Fitting a helical minibinder to an FHA domain

How can a pair of helices grip a surface made mostly of loops? The target is an FHA domain-containing protein from Eubacteriales, and the site mixes greasy methionines and tyrosine rings with charged side chains and exposed backbone. A binder has to cover the nonpolar parts without leaving polar groups buried and unpaired. All structures and binding outcomes here come from computation, and none has been measured.

Target sequence: MALTRCPNGHLFDARMHGSICPVCHMVTKSAREPEPIEPVHGLLESKLLYEEIDPVCGWLACIEGARQGQSFTIHAGKNFIGRADDMDIRLYGDDMIARRNHAIIAYDSKNRQFMLIPGESEGMLYLEGTAIYIPTELLDMQVIQLGRTKLLFRPLCGTNFAWEASGGMETVEDTPMFGLYR

The starting binder, 67 residues long and the current lead at the outset: NEEKIKTYKEEIERVQKDIANTKELIAKAKADGSPEAKANLKMLQSVLVKQQKALAAMQAKLAEAQQ

Folding the sequences together gives this model.
């Protein structure tokens, strides 16, 4: 029995009547029924939450197209781009973009390098206005185009920052100087 | 739909230009004949296959959009 009280003080069984008082038809202030006690605090949940933190390595911003103004995070390893729900970067509203794997952005945490990789789809992929057909390095402020959508790339990780830095980052002497910093 | 037709036509023109350039580079690599040129030749031939596949796909998409 899920007893609840309406704003006018009537008691009723919320399982039978939902959030609406059967007497005065008022919606109760606490309209949700009490949730069952679920094992959401178990060790497995803690482990999943801990393991689900995947730090951001860079961003894309849509500067032209159906999603103008939207941003997307890039994470270590492969980031698949397409229209399908199972893509890491989902670009709705442009039917010239392949559903799956139109493009891939890969961040290699060991080399601190981003790569733009043409997917196996039949759609064209442009970097700074030039069609690419093989994996190509992706650099700060470069513009990617697929379909009618343009995305601006901004790294977080690179020469000056990496998430693994506290665990064994090499000295400044091993880091390329001025030319790679830009 | 008219926007798609225009875009496919532009992409077809661009990839045809890329194919012509890649064929020119292949011819130069064949004439060179060095070990480095032979390695470049394999990569260029792979690029050409990808370009030709993209062209065929876009031509099919354009034909669909024009029906």
């Amino acid at each position: 029995m899920a007893l609840t009280r309406c704003p006018n003080g009537h008691l009723f069984d919320a399982r039978m009547h939902g959030s609406i008082c059967p007497v005065c038809h008022m919606v109760t202030k606490s309209a949700r029924e009490p949730e069952p006690i679920e094992p959401v605090h178990g060790l497995l949940e803690s482990k999943l939450l801990y393991e689900e933190i995947d730090p951001v390595c860079g961003w894309l911003a849509c500067i032209e197209g159906a999603r103008q103004g939207q941003s997307f995070t890039i994470h270590a390893g492969k980031n698949f781009i397409g229209r399908a729900d199972d893509m890491d970067i989902r670009l709705y509203g442009d039917d010239m973009i392949a559903r799956r794997n139109h493009a891939i952005i890969a961040y290699d945490s060991k080399n601190r390098q981003f790569m733009l990789i043409p997917g196996e789809s039949e759609g064209m992929l442009y970097l700074e206005g030039t069609a690419i057909y093989i994996p190509t390095e992706l650099l700060d402020m470069q513009v990617i185009q697929l379909g009618r959508t343009k995305l601006l790339f901004r790294p977080l990780c690179g020469t000056n920052f990496a998430w693994e830095a506290s665990g064994g980052m090499e000295t400044v002497e091993d880091t390329p100087m001025f030319g790679l910093y830009r | 739909n008219e926007e798609k037709i225009k875009t496919y036509k532009e992409e077809i023109e661009r990839v045809q230009k890329d194919i012509a350039n890649t064929k020119e580079l292949i011819a130069k690599a064949k004439a060179d004949g060095s070990p480095e040129a032979k390695a470049n030749l394999k990569m260029l031939q792979s690029v050409l296959v990808k370009q030709q596949k993209a062209l065929a796909a876009m031509q099919a998409k354009l034909a669909e959009a024009q029906q």

Is the M58F variant predicted to bind more strongly or more weakly than the current lead? Much more weakly. Met58, on the binder's second helix, rests against target Met124, and Phe58 does the same. The contacts don't explain the loss, though a rigid ring may fit less well than a flexible chain.

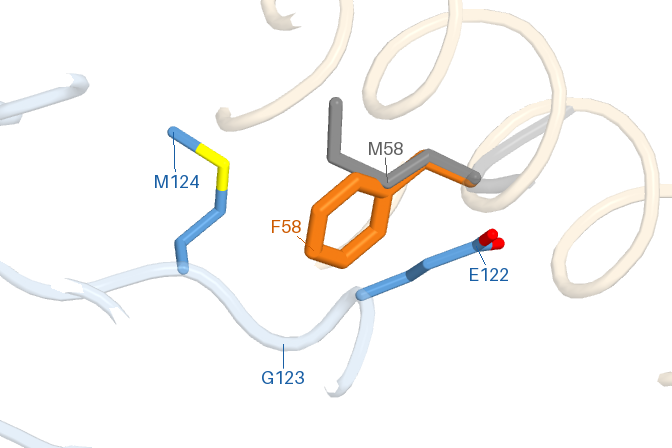
M58F near target Glu122, Gly123 and Met124, with the old binder laid onto the new pose, the old side chain gray, the new one orange and target residues blue. In every panel, a dashed line is a polar contact in that particular model; some don't hold up in repeat predictions, and the text doesn't count them.

Assume T7V and R14F are introduced. Is binding predicted to drop? No, it stays about level, and neither swap is kept. On the first helix, Val7 still touches target Met96 but lacks threonine's hydrogen bond to target Arg148. Phe14 still meets target Tyr126 but lacks arginine's bond to the backbone of target Gly129. Binder Val47 and Lys50 gain contact with target Ile134, which may offset those losses.

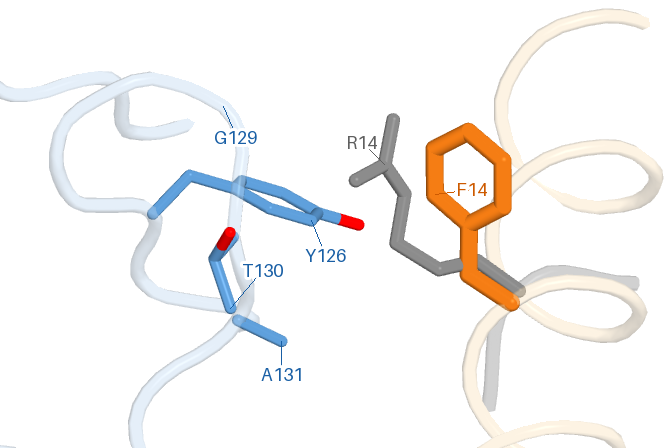
R14F beside target Tyr126 and Gly129.

Should I expect E11L with V15M to boost binding? No, expect a steep decline. In the current lead, Glu11 lies against target Met124 and Tyr126 and hydrogen-bonds to the tyrosine, while Val15 touches target Tyr133. The variant cannot be placed reliably on the target. Leucine cannot make that bond and methionine is longer than valine, so either could be responsible.

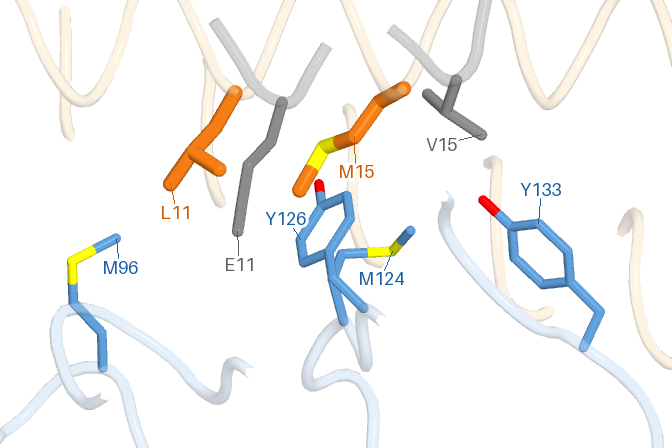
E11L and V15M among target Met124, Tyr126 and Tyr133.

Does V15F with D18Y make a stronger or weaker predicted binder? A far weaker one, with no dependable docking. Binder Val15 and Asp18 both touch target Tyr133, and Asp18 hydrogen-bonds to it. Two added rings may crowd that tyrosine, and the aspartate's bond goes too.

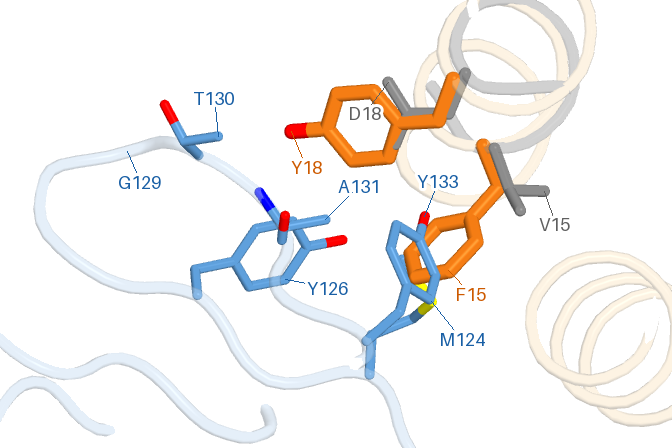
V15F and D18Y near target Tyr133, with the variant laid onto the earlier design's pose.

Suppose E3D is made. Does predicted binding fall? No, it holds roughly steady, and Glu3 stays. Near the start of the first helix, Glu3 leans on target Arg148 and shares a backbone hydrogen bond with it. The shorter Asp3 only grazes the arginine, suggesting that this contact contributes little.

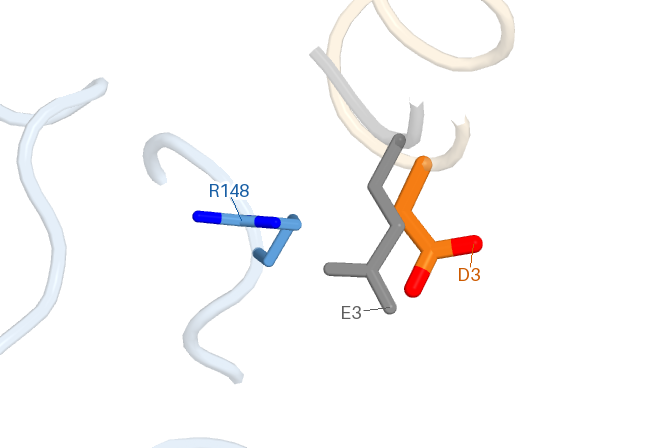
E3D beside target Arg148.

Can I expect a boost in binding from R14D with D18Q? No, expect a large decline. The swaps replace the binder side chains that hydrogen-bond to target Gly129 and Tyr133, and no trustworthy placement emerges. Since the earlier Phe14 variant tolerates losing the arginine, the likelier causes are the new negative charge near binder Glu11 or the loss of Asp18.

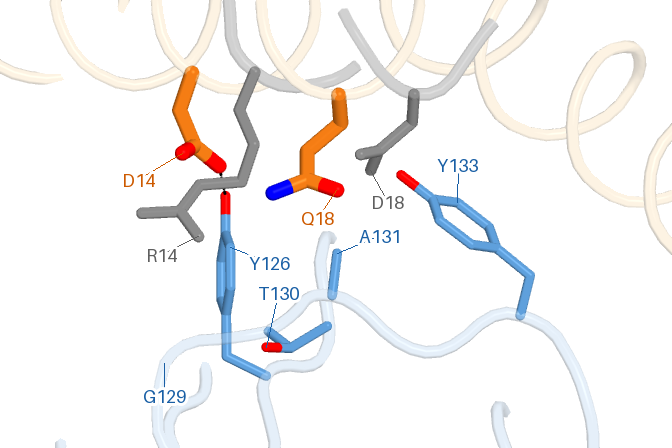
R14D and D18Q near target Tyr126, Gly129 and Tyr133.

Is the E11F variant stronger or weaker in predicted binding? Far weaker. This swap alone leaves the binding position uncertain. Phenylalanine might seem a natural partner for target Met124 and Tyr126, but it is bulkier than glutamate and cannot take a hydrogen bond from the tyrosine's hydroxyl.

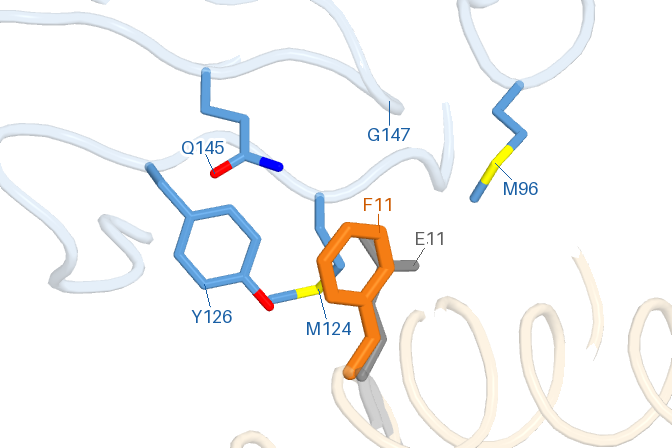
E11F near target Met124 and Tyr126.

Assume R14Q is introduced. Is binding predicted to weaken? No, it stays about the same, and the current lead is unchanged. Gln14 only brushes target Tyr126 and makes no bond to target Gly129. The arginine's charge and reach appear dispensable.

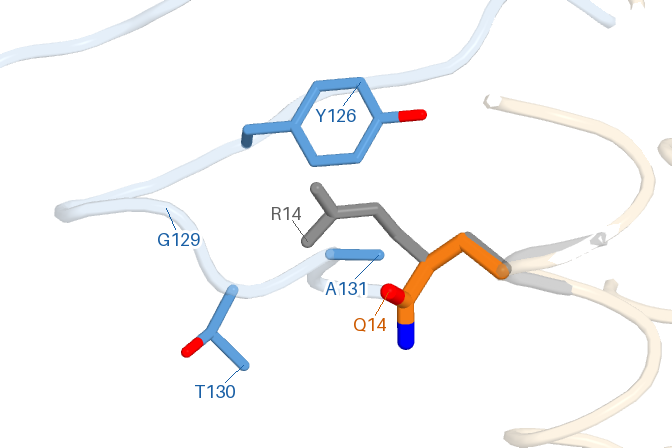
R14Q beside target Tyr126 and Gly129.

Should I expect E11W to improve binding? No, expect a sharp fall. Trp11 reaches target Met96, Tyr126 and Gly147, and binder Met43 gains contact with target Ile134. But position 11 loses both its contact with target Met124 and its hydrogen bond to target Tyr126. Every replacement tried here removes the carboxylate and fares badly, suggesting that extra nonpolar surface is no substitute for it.

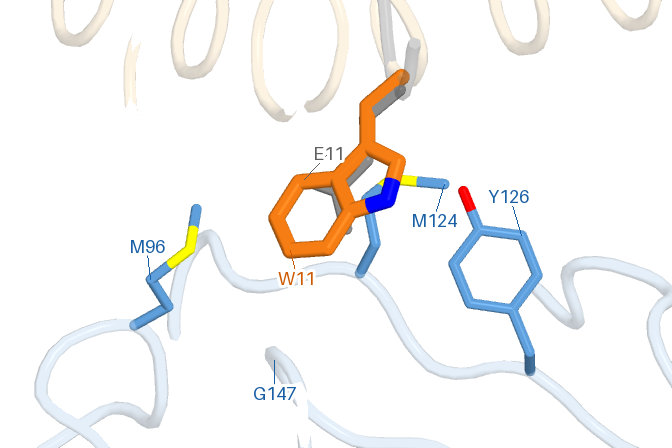
E11W among target Met96, Met124, Tyr126 and Gly147.

Is V15M alone predicted to be stronger or weaker than the current lead? Much weaker. With methionine replacing the compact valine beside target Tyr133, the binder finds no reliable seat. Phenylalanine also fared badly here, in a pair, so space is probably tight. This swap could also account for the E11L and V15M result, leaving leucine's own effect unknown.

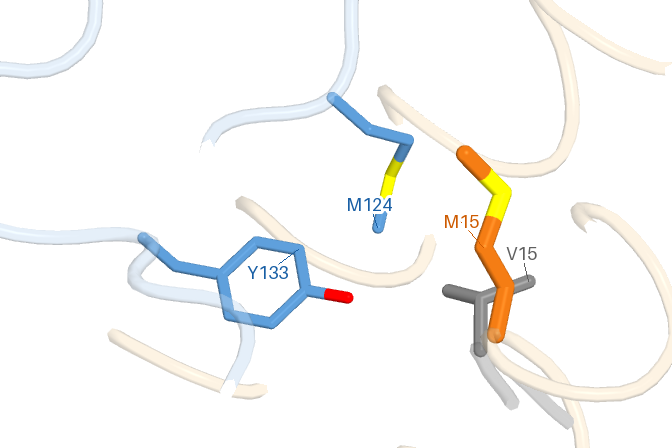
V15M near target Met124 and Tyr133.

Suppose A54I is introduced. Is binding predicted to drop? No, it is predicted to rise, and this variant becomes the current lead. On the second helix, Ala54 scarcely reaches target Met124, whereas Ile54 fits against target Glu122, Met124 and Tyr133. The larger branched side chain probably fills space that alanine leaves empty. Binder Lys50 also gains a hydrogen bond to the backbone of target Gly119.

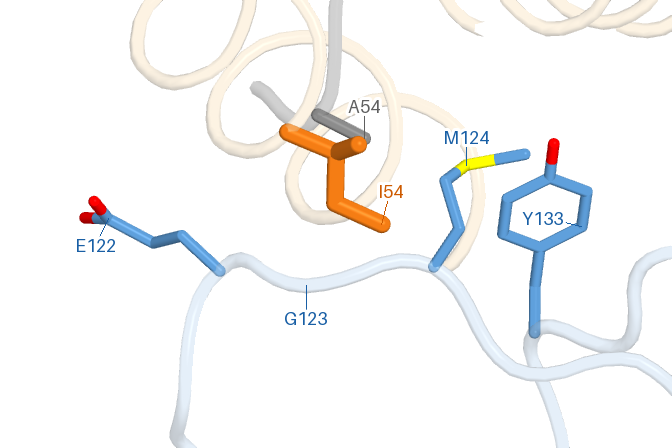
A54I among target Glu122, Met124 and Tyr133.

Should I expect Q51F with K53Y to boost binding? No, expect a large drop. On the second helix, Gln51 lies against target Tyr133, and Lys53 just skims target Glu122. With rings at both positions, the model settles on no convincing complex. Crowding near the tyrosine is plausible, but the two swaps cannot be separated.

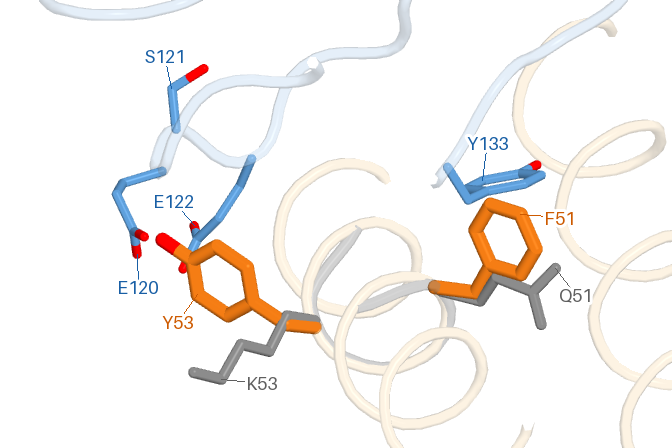
Q51F and K53Y near target Glu122 and Tyr133, with the variant laid onto the earlier design's pose.

Is the M43Q variant a stronger or weaker predicted binder? Neither: it is about on par, and Met43 remains. Gln43 makes fuller contact with target Ile134 than the methionine's glancing touch. This edge of the interface seems to accept either a polar or a nonpolar side chain.

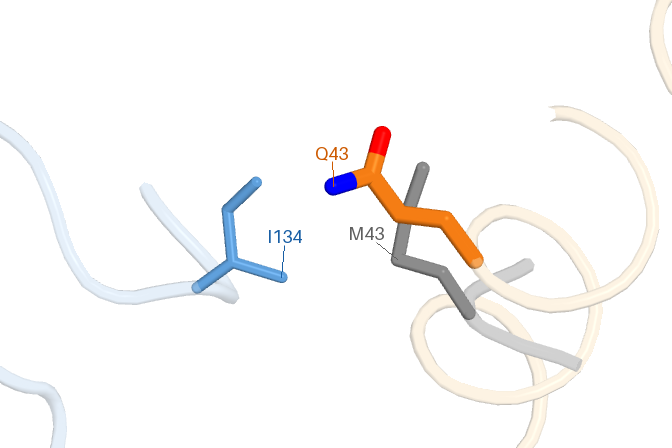
M43Q beside target Ile134.

Assume Y8Q and K53Q are made together. Does predicted binding drop? Yes, it does. Binder Tyr8 covers target Met96 and Lys53 grazes target Glu122, but neither glutamine keeps a lasting hold on the target. Binder Ile54 also loses target Glu122 and Met124, despite new contacts from binder Val47 and Lys50. Losing the ring against the methionine is a likely cause, though neither swap is tested alone.

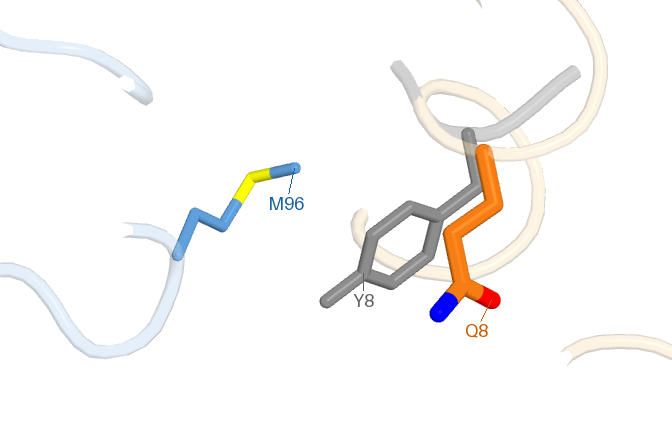
Y8Q beside target Met96.

Would you expect A39E to boost binding? No, expect little change, so the swap is not kept. Neither alanine nor glutamate at this second-helix position makes persistent contact with the target, so the added charge probably just faces solvent.

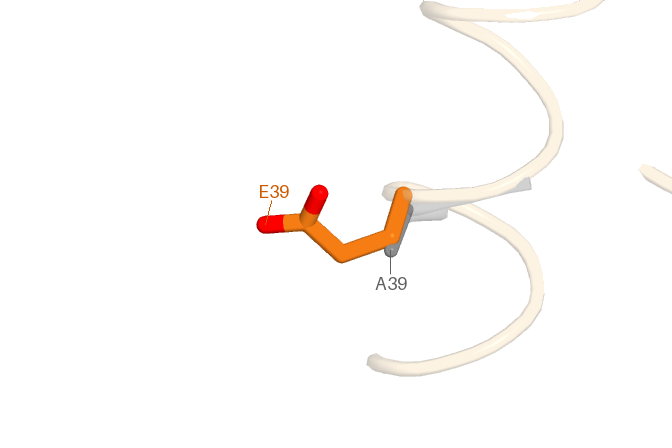
A39E, with no target residue close enough to be drawn.

Is D18V with Q51M stronger or weaker in the predictions? Far weaker, with no credible bound arrangement. Both swaps put nonpolar side chains where polar ones meet target Tyr133, and Val18 cannot make aspartate's hydrogen bond. All the variants that replace Asp18 do poorly, which hints that the bond matters, but each carries a second swap.

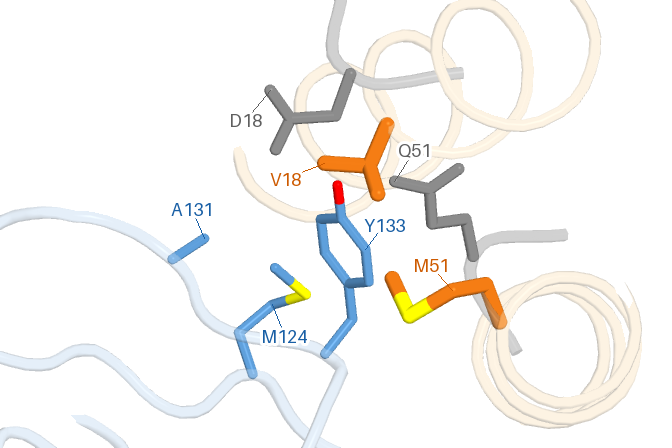
D18V and Q51M around target Tyr133.

Suppose Y8E and K50G are introduced. Is binding predicted to fall? Yes, steeply. Glu8 hardly reaches target Met96, and Gly50 loses lysine's hydrogen bond to the backbone of target Gly119. Elsewhere, binder Lys4 loses its salt bridge to target Asp95, and binder Glu11 and Arg14 lose their bonds to target Tyr126 and Gly129. Glycine may also loosen the helix, but either swap could drive this broad disruption.

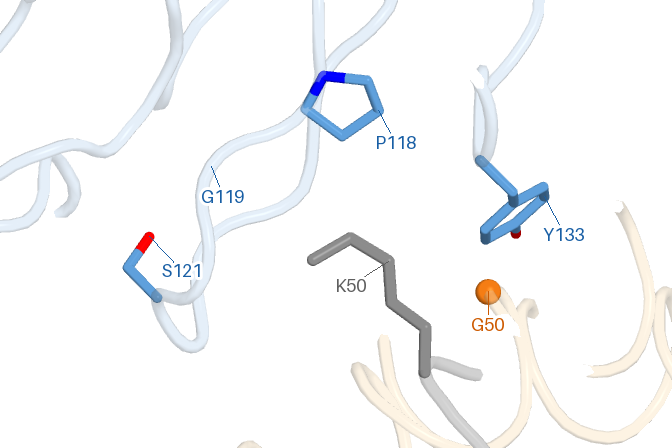
K50G near target Gly119 and Tyr133.

Should I expect T7F with R14Q to boost binding? Yes, a boost is predicted, and both swaps are kept. In the current lead, Thr7 touches only target Met96, while Phe7 extends to target Gly147 and Arg148 as well. Gln14 gives up the bond to target Gly129 and settles against target Met124 and Tyr126. Binder Glu3 regains its backbone bond with target Arg148, and binder Lys4 loses its salt bridge. R14Q alone made little difference in the starting design, so the ring's wider coverage is the likelier source of the gain, though T7F is never tested alone.

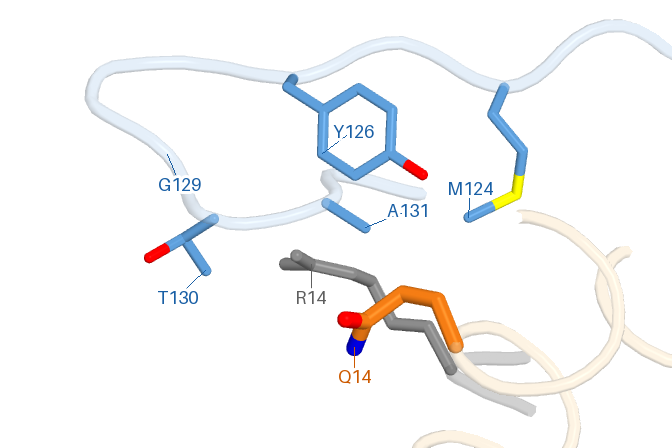
R14Q near target Met124, Tyr126 and Gly129.

The best design overall carries A54I, T7F and R14Q. It is predicted to bind far better than the start, with a confidently modelled interface.

Its sequence: NEEKIKFYKEEIEQVQKDIANTKELIAKAKADGSPEAKANLKMLQSVLVKQQKILAAMQAKLAEAQQ

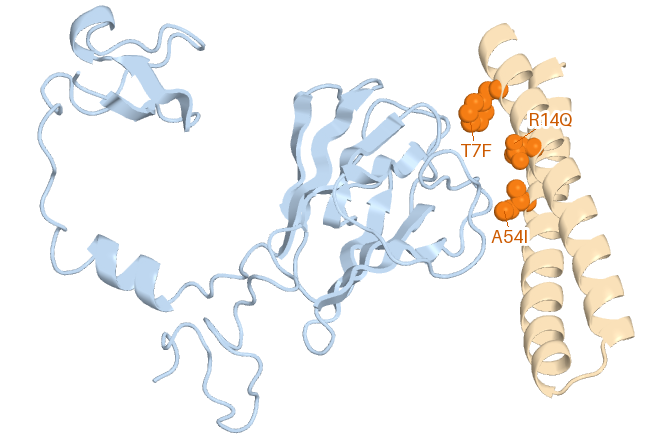
The whole final complex, with the target pale blue, the binder pale orange and the side chains that differ from the start as orange spheres.

What does this target want from a binder? The predictions favor nonpolar bulk at particular spots: isoleucine at binder position 54, against target Glu122, Met124 and Tyr133, and probably phenylalanine at 7, over target Met96, Gly147 and Arg148. They favor keeping Glu11 bonded to target Tyr126, a compact valine at 15 and methionine at 58. On evidence from paired swaps only, they also favor Tyr8 over target Met96, Asp18 and Gln51 against target Tyr133, and Lys50 reaching the backbone of target Gly119. Binder positions 3, 39 and 43 tolerate the swaps tried, and 14 accepts glutamine.

The predictions argue against aromatic rings at binder positions 11 and 58, larger side chains at 15, and stripping the polar partners from around target Tyr133. They favor filling gaps while preserving the hydrogen bonds to the target's Tyr126 and Tyr133.